Researcher: The target is a DUF3806 domain-containing protein from Corynebacterium, possibly just one domain of it. The site spans helices, an adjoining loop and a strand, and the binder is a nanobody, numbered sequentially along its chain.

Target sequence: MNTDNPADTQDIRPLTDEEQGWIDQNWQIASGQGMTKDTDSLTLGYQAARGKWELAPADDRPRAEHSVVGLGALIGQYICNFTDFEWGVRGEGSSAQWVLTNPDGEIIEPMQRMAELWSGSMKKTVGGYVDEVLEKYSGER

Starting nanobody: QVQLQESGGGLVQPGGSLRLSCAASGTISKLYTAGWYRQAPGKERELVASILSISSTDYAESVEGRFTISRDNVKNTLYLQMNSLKPEDTAMYYCRDESTSSWGQGTQVTVSS

The two are predicted to dock like this:
Amino acid sequence: MNTDNPADTQDIRPLTDEEQGWIDQNWQIASGQGMTKDTDSLTLGYQAARGKWELAPADDRPRAEHSVVGLGALIGQYICNFTDFEWGVRGEGSSAQWVLTNPDGEIIEPMQRMAELWSGSMKKTVGGYVDEVLEKYSGER
Amino acid sequence: QVQLQESGGGLVQPGGSLRLSCAASGTISKLYTAGWYRQAPGKERELVASILSISSTDYAESVEGRFTISRDNVKNTLYLQMNSLKPEDTAMYYCRDESTSSWGQGTQVTVSS
């Protein structure tokens, strides 16, 4: 039985210091690459990272899942910076999921959204997706 | 820049155990997203085990149940506990920091009767 999105917010805990450190590391790497300036920069940085991944020799190419999780952390943090969403973790152990939640109990799953962007099942640019989220949930910053 | 140093390899009999260590140093050295890979002679390097995020792990089917990846954030070290070793586990084992795409130099594991 699947539960409704609002019903699952009670299982969400704040990040630990270690988890926050991982989010911060992803942000600092992306920021050093110029990816975090605006949503156009997110799109261009995604395209550059994707291109490097596709061109990497097979013995130096990470599994796509590593890229998806890291880019998911990036867009998730971008959303947090411009909305009242905050990071949380739903579940424990190997089934734990990184989520964003806001005071209204709404949930975003940035790693899943990034997987959809990566596979092409979401027909949007990375910046376009983030723009839509920001339009729905925030004012200008 | 991160520097990675593997250790703990060696010669072991079938059914034995080894624990590999990968110590990280440098500016971005927390190994939050990292993994162990292996390469046998004449074969391509393959993923053995990885930490995708702090609590999310992934294993090659051939090692699941026998190998355990873990991380010690105080020591900034990634581990691979290898139990029930088989001759087909013989390979050079490499640590990789996925955040920086950095590889270690490798440590040899040889399983021979």

How do they meet?

Modeller: All structures and binding outcomes here are computed, not measured. The binder's Tyr32, in CDR1, lies against target Glu18, Gly21, Trp22 and Gln25. Binder Asp58, Arg71 and Arg96 form salt bridges with target Arg63, Glu18 and Asp60, respectively.

Researcher: Each step modifies the running best. Does Ile54→Pro, in CDR2, improve binding?

Modeller: Yes, predicted binding improves, and this becomes the running best. Proline touches the same target residues as isoleucine: Glu18, Glu19 and Trp22. Nearby, binder Thr33 trades its hydrogen bond to Trp22 for packing. The contacts don't explain the gain, though proline may stiffen the loop in a useful shape.

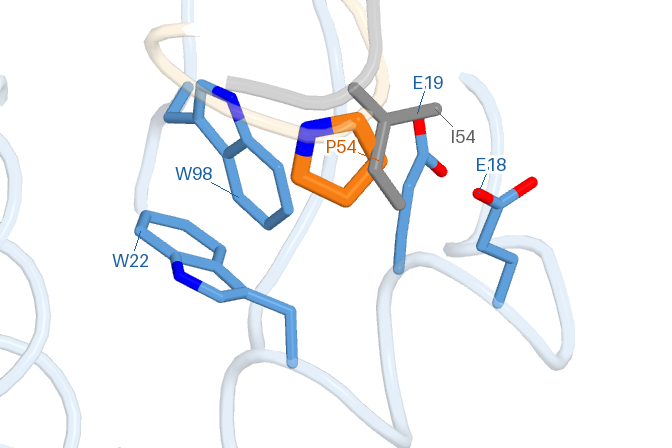
Ile54→Pro, with the old side chain gray, the new one orange, and target Glu18, Glu19, Trp22 and Trp98 blue. Each close-up shows one of several predicted models, with close polar atoms joined by dashes; the text follows the consensus of the predictions, so the two can differ.

Researcher: What do Ser55→Lys in CDR2 and Ser99→Glu in CDR3 do to the interaction?

Modeller: They are predicted to loosen it greatly and are dropped. Binder Ser55 and Ser99 hydrogen-bond to target Trp98 and Gln25, respectively. The variant cannot be placed reliably, so it is only an inference that long, charged side chains fit poorly at one or both spots.

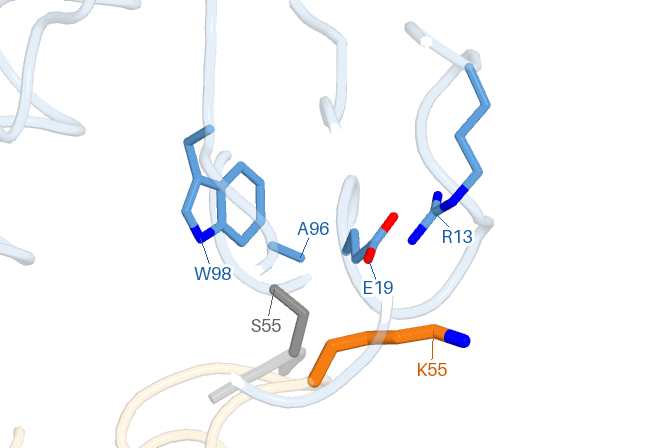
Ser55→Lys near target Arg13, Glu19 and Trp98.

Researcher: With Asp58→Ser in CDR2 and Arg96→Thr in CDR3, would the binder hold on more firmly?

Modeller: No, less firmly in the prediction, so neither stays. The salt bridges to target Arg63 and Asp60 vanish, and neither replacement finds a steady partner. Binder Trp103 also loses its hydrogen bond to Asp60. This charged target loop seems to need complementary charges.

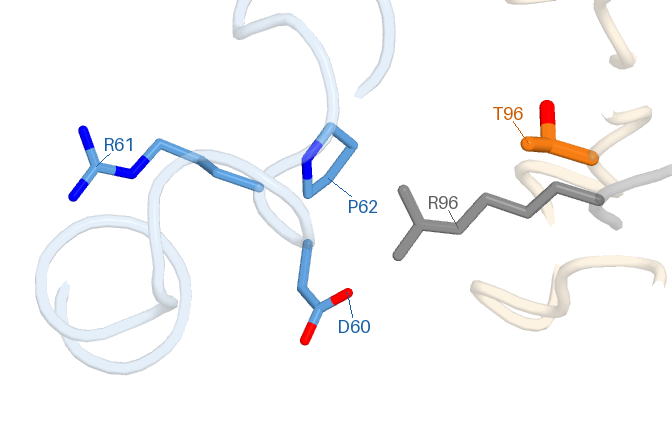
Arg96→Thr beside target Asp60, Arg61 and Pro62.

Researcher: Do Tyr32→Met in CDR1 and Leu52→His in CDR2 improve binding?

Modeller: No, they make predicted binding far worse, and the running best stands. There, Tyr32 covers the target helix around Trp22, while Leu52 rests against target Glu65 and His66. No trustworthy arrangement emerges for the variant, and either swap could be responsible.

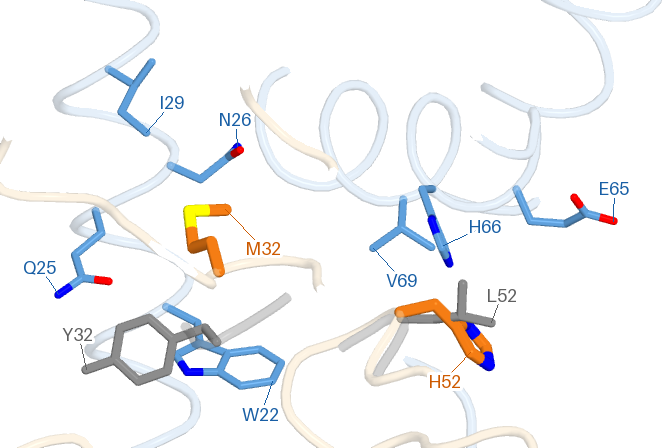
Tyr32→Met and Leu52→His with target Trp22, Gln25, Glu65 and His66.

Researcher: Say what Ser29→Tyr in CDR1 and Ser53→Ile in CDR2 do to the interaction.

Modeller: They tighten the modelled interaction, and both carry forward. Ser29 only grazes target Gln25, whereas tyrosine lies against both Gln25 and Ile29 of the target. Ile53 gives up serine's hydrogen bond to target Trp98 but still touches that ring and Trp22, and adds Val69, a greasy cluster that should suit it. Binder Ser50 also gains a hydrogen bond to target Arg63. Burying more surface probably helps, though the credit can't be divided.

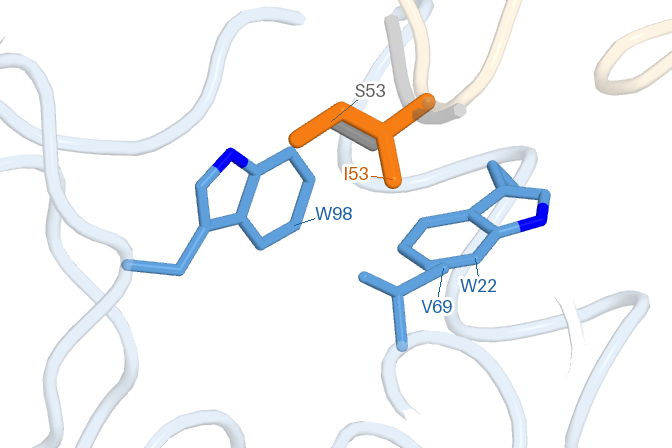
Ser53→Ile among target Trp22, Val69 and Trp98.

Researcher: Would Lys30→Ile in CDR1 and Ser55→Thr give a firmer hold?

Modeller: No, the expected hold is weaker, so both are discarded. Binder position 30 keeps its backbone hydrogen bond to target Gln25. Thr55 presses closer to target Glu19 than serine does and hydrogen-bonds to Trp98, but binder Tyr29 slips off target Ile29. These mixed changes don't clearly explain the decline.

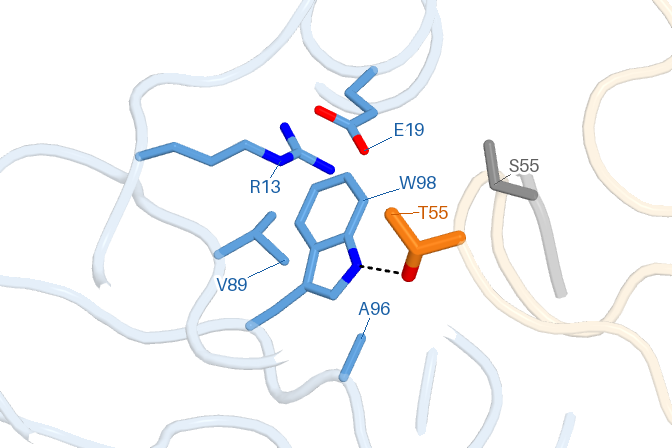
Ser55→Thr near target Arg13, Glu19 and Trp98.

Researcher: Do Tyr29→Phe and Tyr32→Ala improve binding?

Modeller: No, computed binding is far worse, and both tyrosines stay. They normally line the target helix from Glu18 to Ile29, while the variant has no dependable placement. Phenylalanine removes only a hydroxyl and alanine a whole ring, which makes position 32 the likelier cause, though unproven.

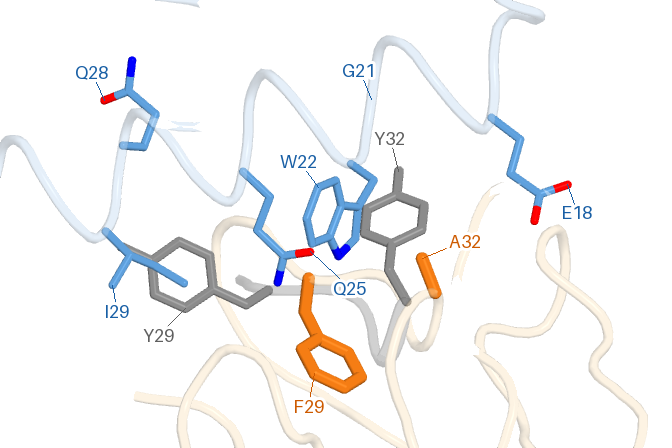
Tyr29→Phe and Tyr32→Ala along target Glu18, Trp22, Gln25 and Ile29.

Researcher: What do Ser99→Gln and Ser101→Trp, both in CDR3, do to the interaction?

Modeller: They are predicted to tighten it, giving a new running best. Gln99 settles against target Ile29, which serine only brushes. Ser101 has no steady partner, but tryptophan reaches target Lys52, Trp53, Ala56 and Pro62. Its broad ring plausibly suits this largely nonpolar patch, although glutamine may contribute too.

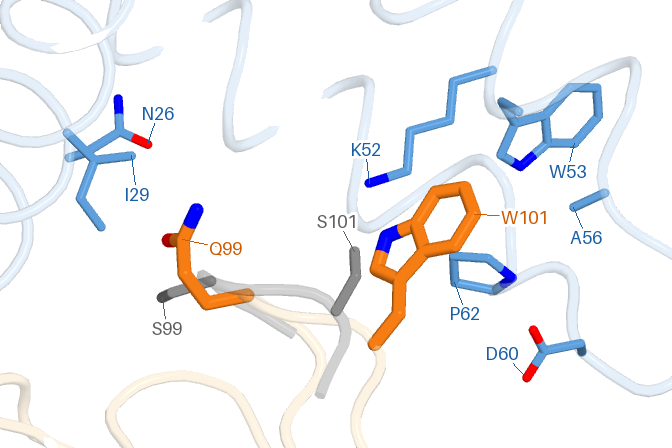
Ser99→Gln and Ser101→Trp with target Ile29, Lys52, Trp53, Ala56 and Pro62.

Researcher: With Thr33→Tyr in CDR1 and Trp101→Phe, would the binder hold more firmly?

Modeller: No, about as firmly as before in the prediction, so the running best is unchanged. Phe101 keeps target Pro62 and adds His66, but leaves Lys52, Trp53 and Ala56. Binder position 33 moves from target Trp22 to His66 and Val69, while binder Leu52 shifts from target Glu65 and His66 to Trp22. Gains and losses may cancel.

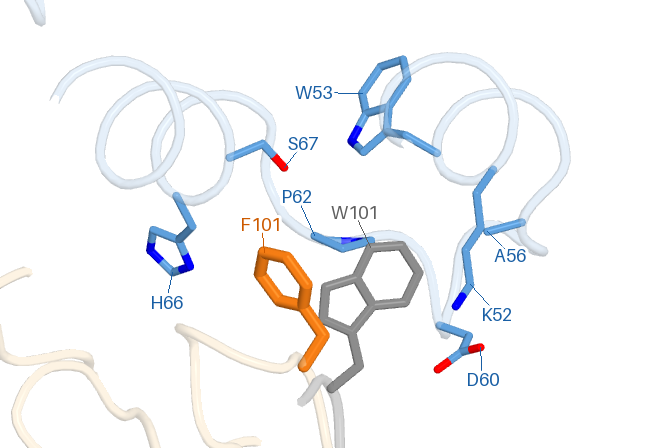
Trp101→Phe near target Lys52, Trp53, Pro62 and His66.

Researcher: Do Ser55→Asp and Trp101→Ser improve binding?

Modeller: No, they worsen predicted binding and are left behind. Of the patch tryptophan covers, serine only skims target Pro62. Asp55 gains a salt bridge to target Arg13 but sits near the like charge of Glu19. Lost packing, repulsion or both could outweigh the new bridge.

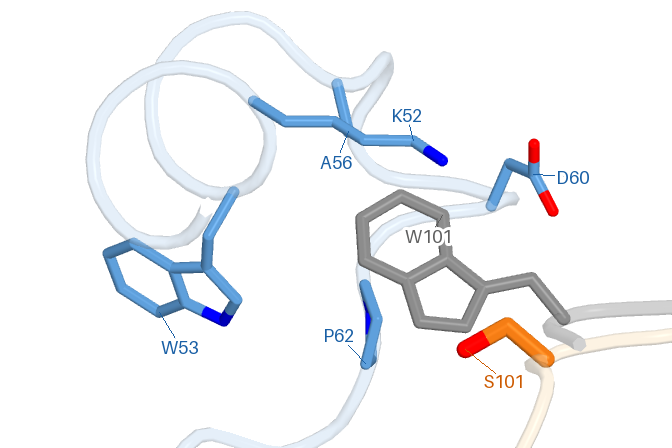
Trp101→Ser facing target Lys52, Trp53, Ala56 and Pro62.

Researcher: Say what Tyr29→Leu and Tyr32→Val do to the interaction.

Modeller: They loosen the modelled interaction sharply, so neither is kept. Leu29 preserves the contacts with target Gln25 and Ile29. Val32 reaches only target Trp22, losing Glu18, Gly21 and Gln25, which suggests that a short, branched side chain cannot span the helix as a ring does.

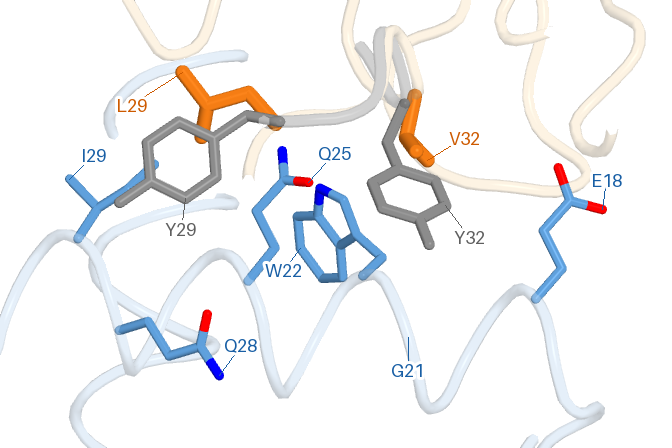
Tyr29→Leu and Tyr32→Val against target Glu18, Gly21, Trp22, Gln25 and Ile29.

Researcher: Would Ile53→Met make the hold firmer?

Modeller: No, the computed hold is about the same, and isoleucine stays. Both side chains touch target Trp22, Val69 and Trp98, so this cluster appears to accept either hydrophobic shape.

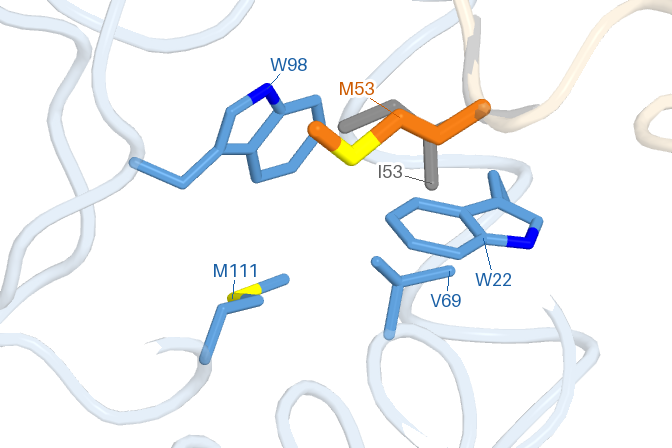
Ile53→Met among target Trp22, Val69, Trp98 and Met111.

Researcher: Do Tyr29→Ser and Tyr32→Met improve binding?

Modeller: No, predicted binding is far worse, and both swaps are dropped. Ser29 gives up tyrosine's packing against target Gln25 and Ile29, making only a backbone hydrogen bond to Gln25. Met32 keeps target Glu18 and Trp22 and adds Glu19, but leaves Gly21 and Gln25. Binder Lys30 also loses its backbone bond to Gln25, so without the two rings CDR1 seems to sit differently on the helix.

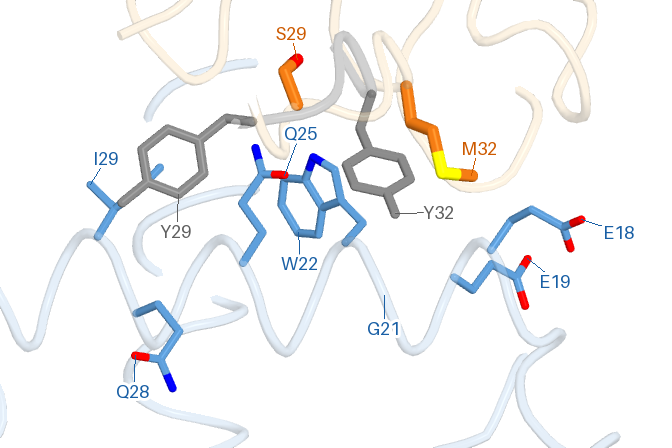
Tyr29→Ser and Tyr32→Met along target Glu18, Glu19, Trp22, Gln25 and Ile29.

Researcher: What do Tyr32→Glu and Ile53→Val do to the interaction?

Modeller: They are expected to loosen it, and the running best remains. Val53 retains isoleucine's partners. Glu32 touches target Trp22 and hydrogen-bonds to its backbone, but abandons Glu18, Gly21 and Gln25. Reduced coverage of the helix is a plausible cost, perhaps softened by that bond.

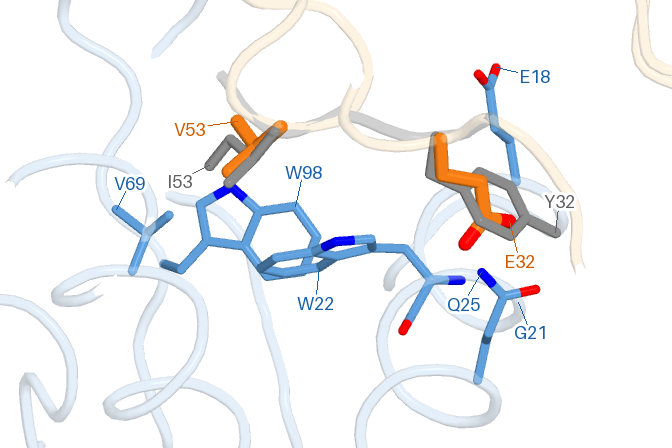
Tyr32→Glu and Ile53→Val with target Glu18, Trp22, Gln25, Val69 and Trp98.

Researcher: With Tyr29→Leu and, in CDR3, Glu98→Asp, would the binder hold on more firmly?

Modeller: No, the modelled hold is weaker, so neither stays. Leu29 touches target Gln25 and Ile29, as tyrosine does. Binder Asp98 keeps glutamate's contact with target His66, adds a hydrogen bond to it and reaches Pro62. With no partner lost, the contacts don't account for the decline.

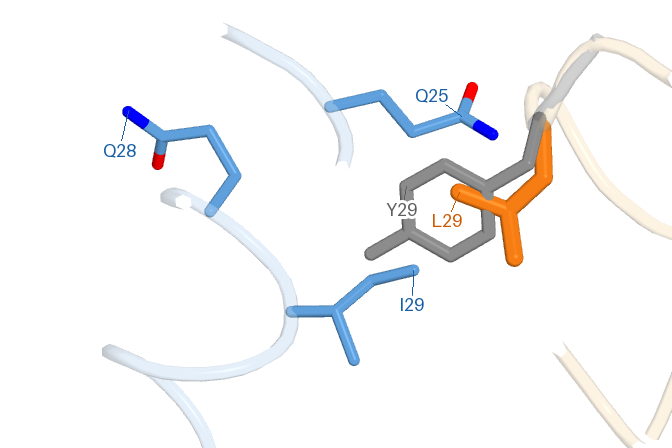
Tyr29→Leu beside target Gln25, Gln28 and Ile29.

Researcher: Do Tyr29→Asn and Pro54→Lys improve binding?

Modeller: No, they make computed binding far worse and are discarded. Asn29 only grazes target Gln25 and loses Ile29. Lys54 loses proline's contacts with target Glu18, Glu19 and Trp22, finding no steady partner despite the nearby acids. Binder Thr33 also leaves target Trp22, and binder Leu52 and Ile53 leave target Val69. Close fit may matter more here than opposite charge.

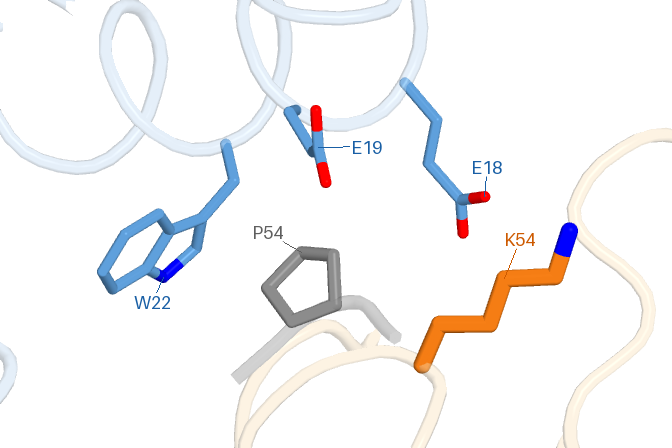
Pro54→Lys near target Glu18, Glu19 and Trp22.

Researcher: Which design comes out best overall?

Modeller: The one carrying Ser29→Tyr, Ser53→Ile, Ile54→Pro, Ser99→Gln and Ser101→Trp. It is predicted to bind far better than the start, with a confidently modelled interface.

Final nanobody: QVQLQESGGGLVQPGGSLRLSCAASGTIYKLYTAGWYRQAPGKERELVASILIPSSTDYAESVEGRFTISRDNVKNTLYLQMNSLKPEDTAMYYCRDEQTWSWGQGTQVTVSS

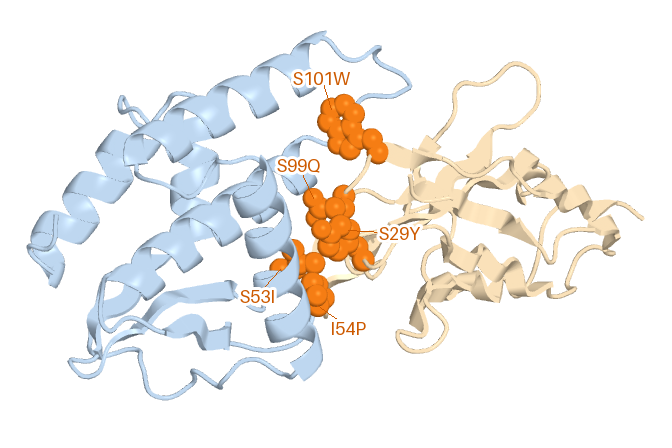
The whole final complex, with the target pale blue, the binder pale orange and the side chains that differ from the start as orange spheres.

Researcher: What does this target want from a binder?

Modeller: The predictions favor tyrosines at binder positions 29 and 32, covering the target helix from Glu18 to Ile29. In CDR2 they favor proline at 54 and a hydrophobic side chain at 53, isoleucine or methionine, against target Trp22, Val69 and Trp98. In CDR3 they favor glutamine at 99 together with an aromatic ring at 101 near target Pro62. They also favor keeping binder Asp58 and Arg96 paired with target Arg63 and Asp60.

They argue against replacing either tyrosine, removing that pair of salt bridges, shrinking position 101 to serine, or putting lysine at 54 or a charge at 55. Those warnings all come from paired swaps, so each position's own share remains an inference.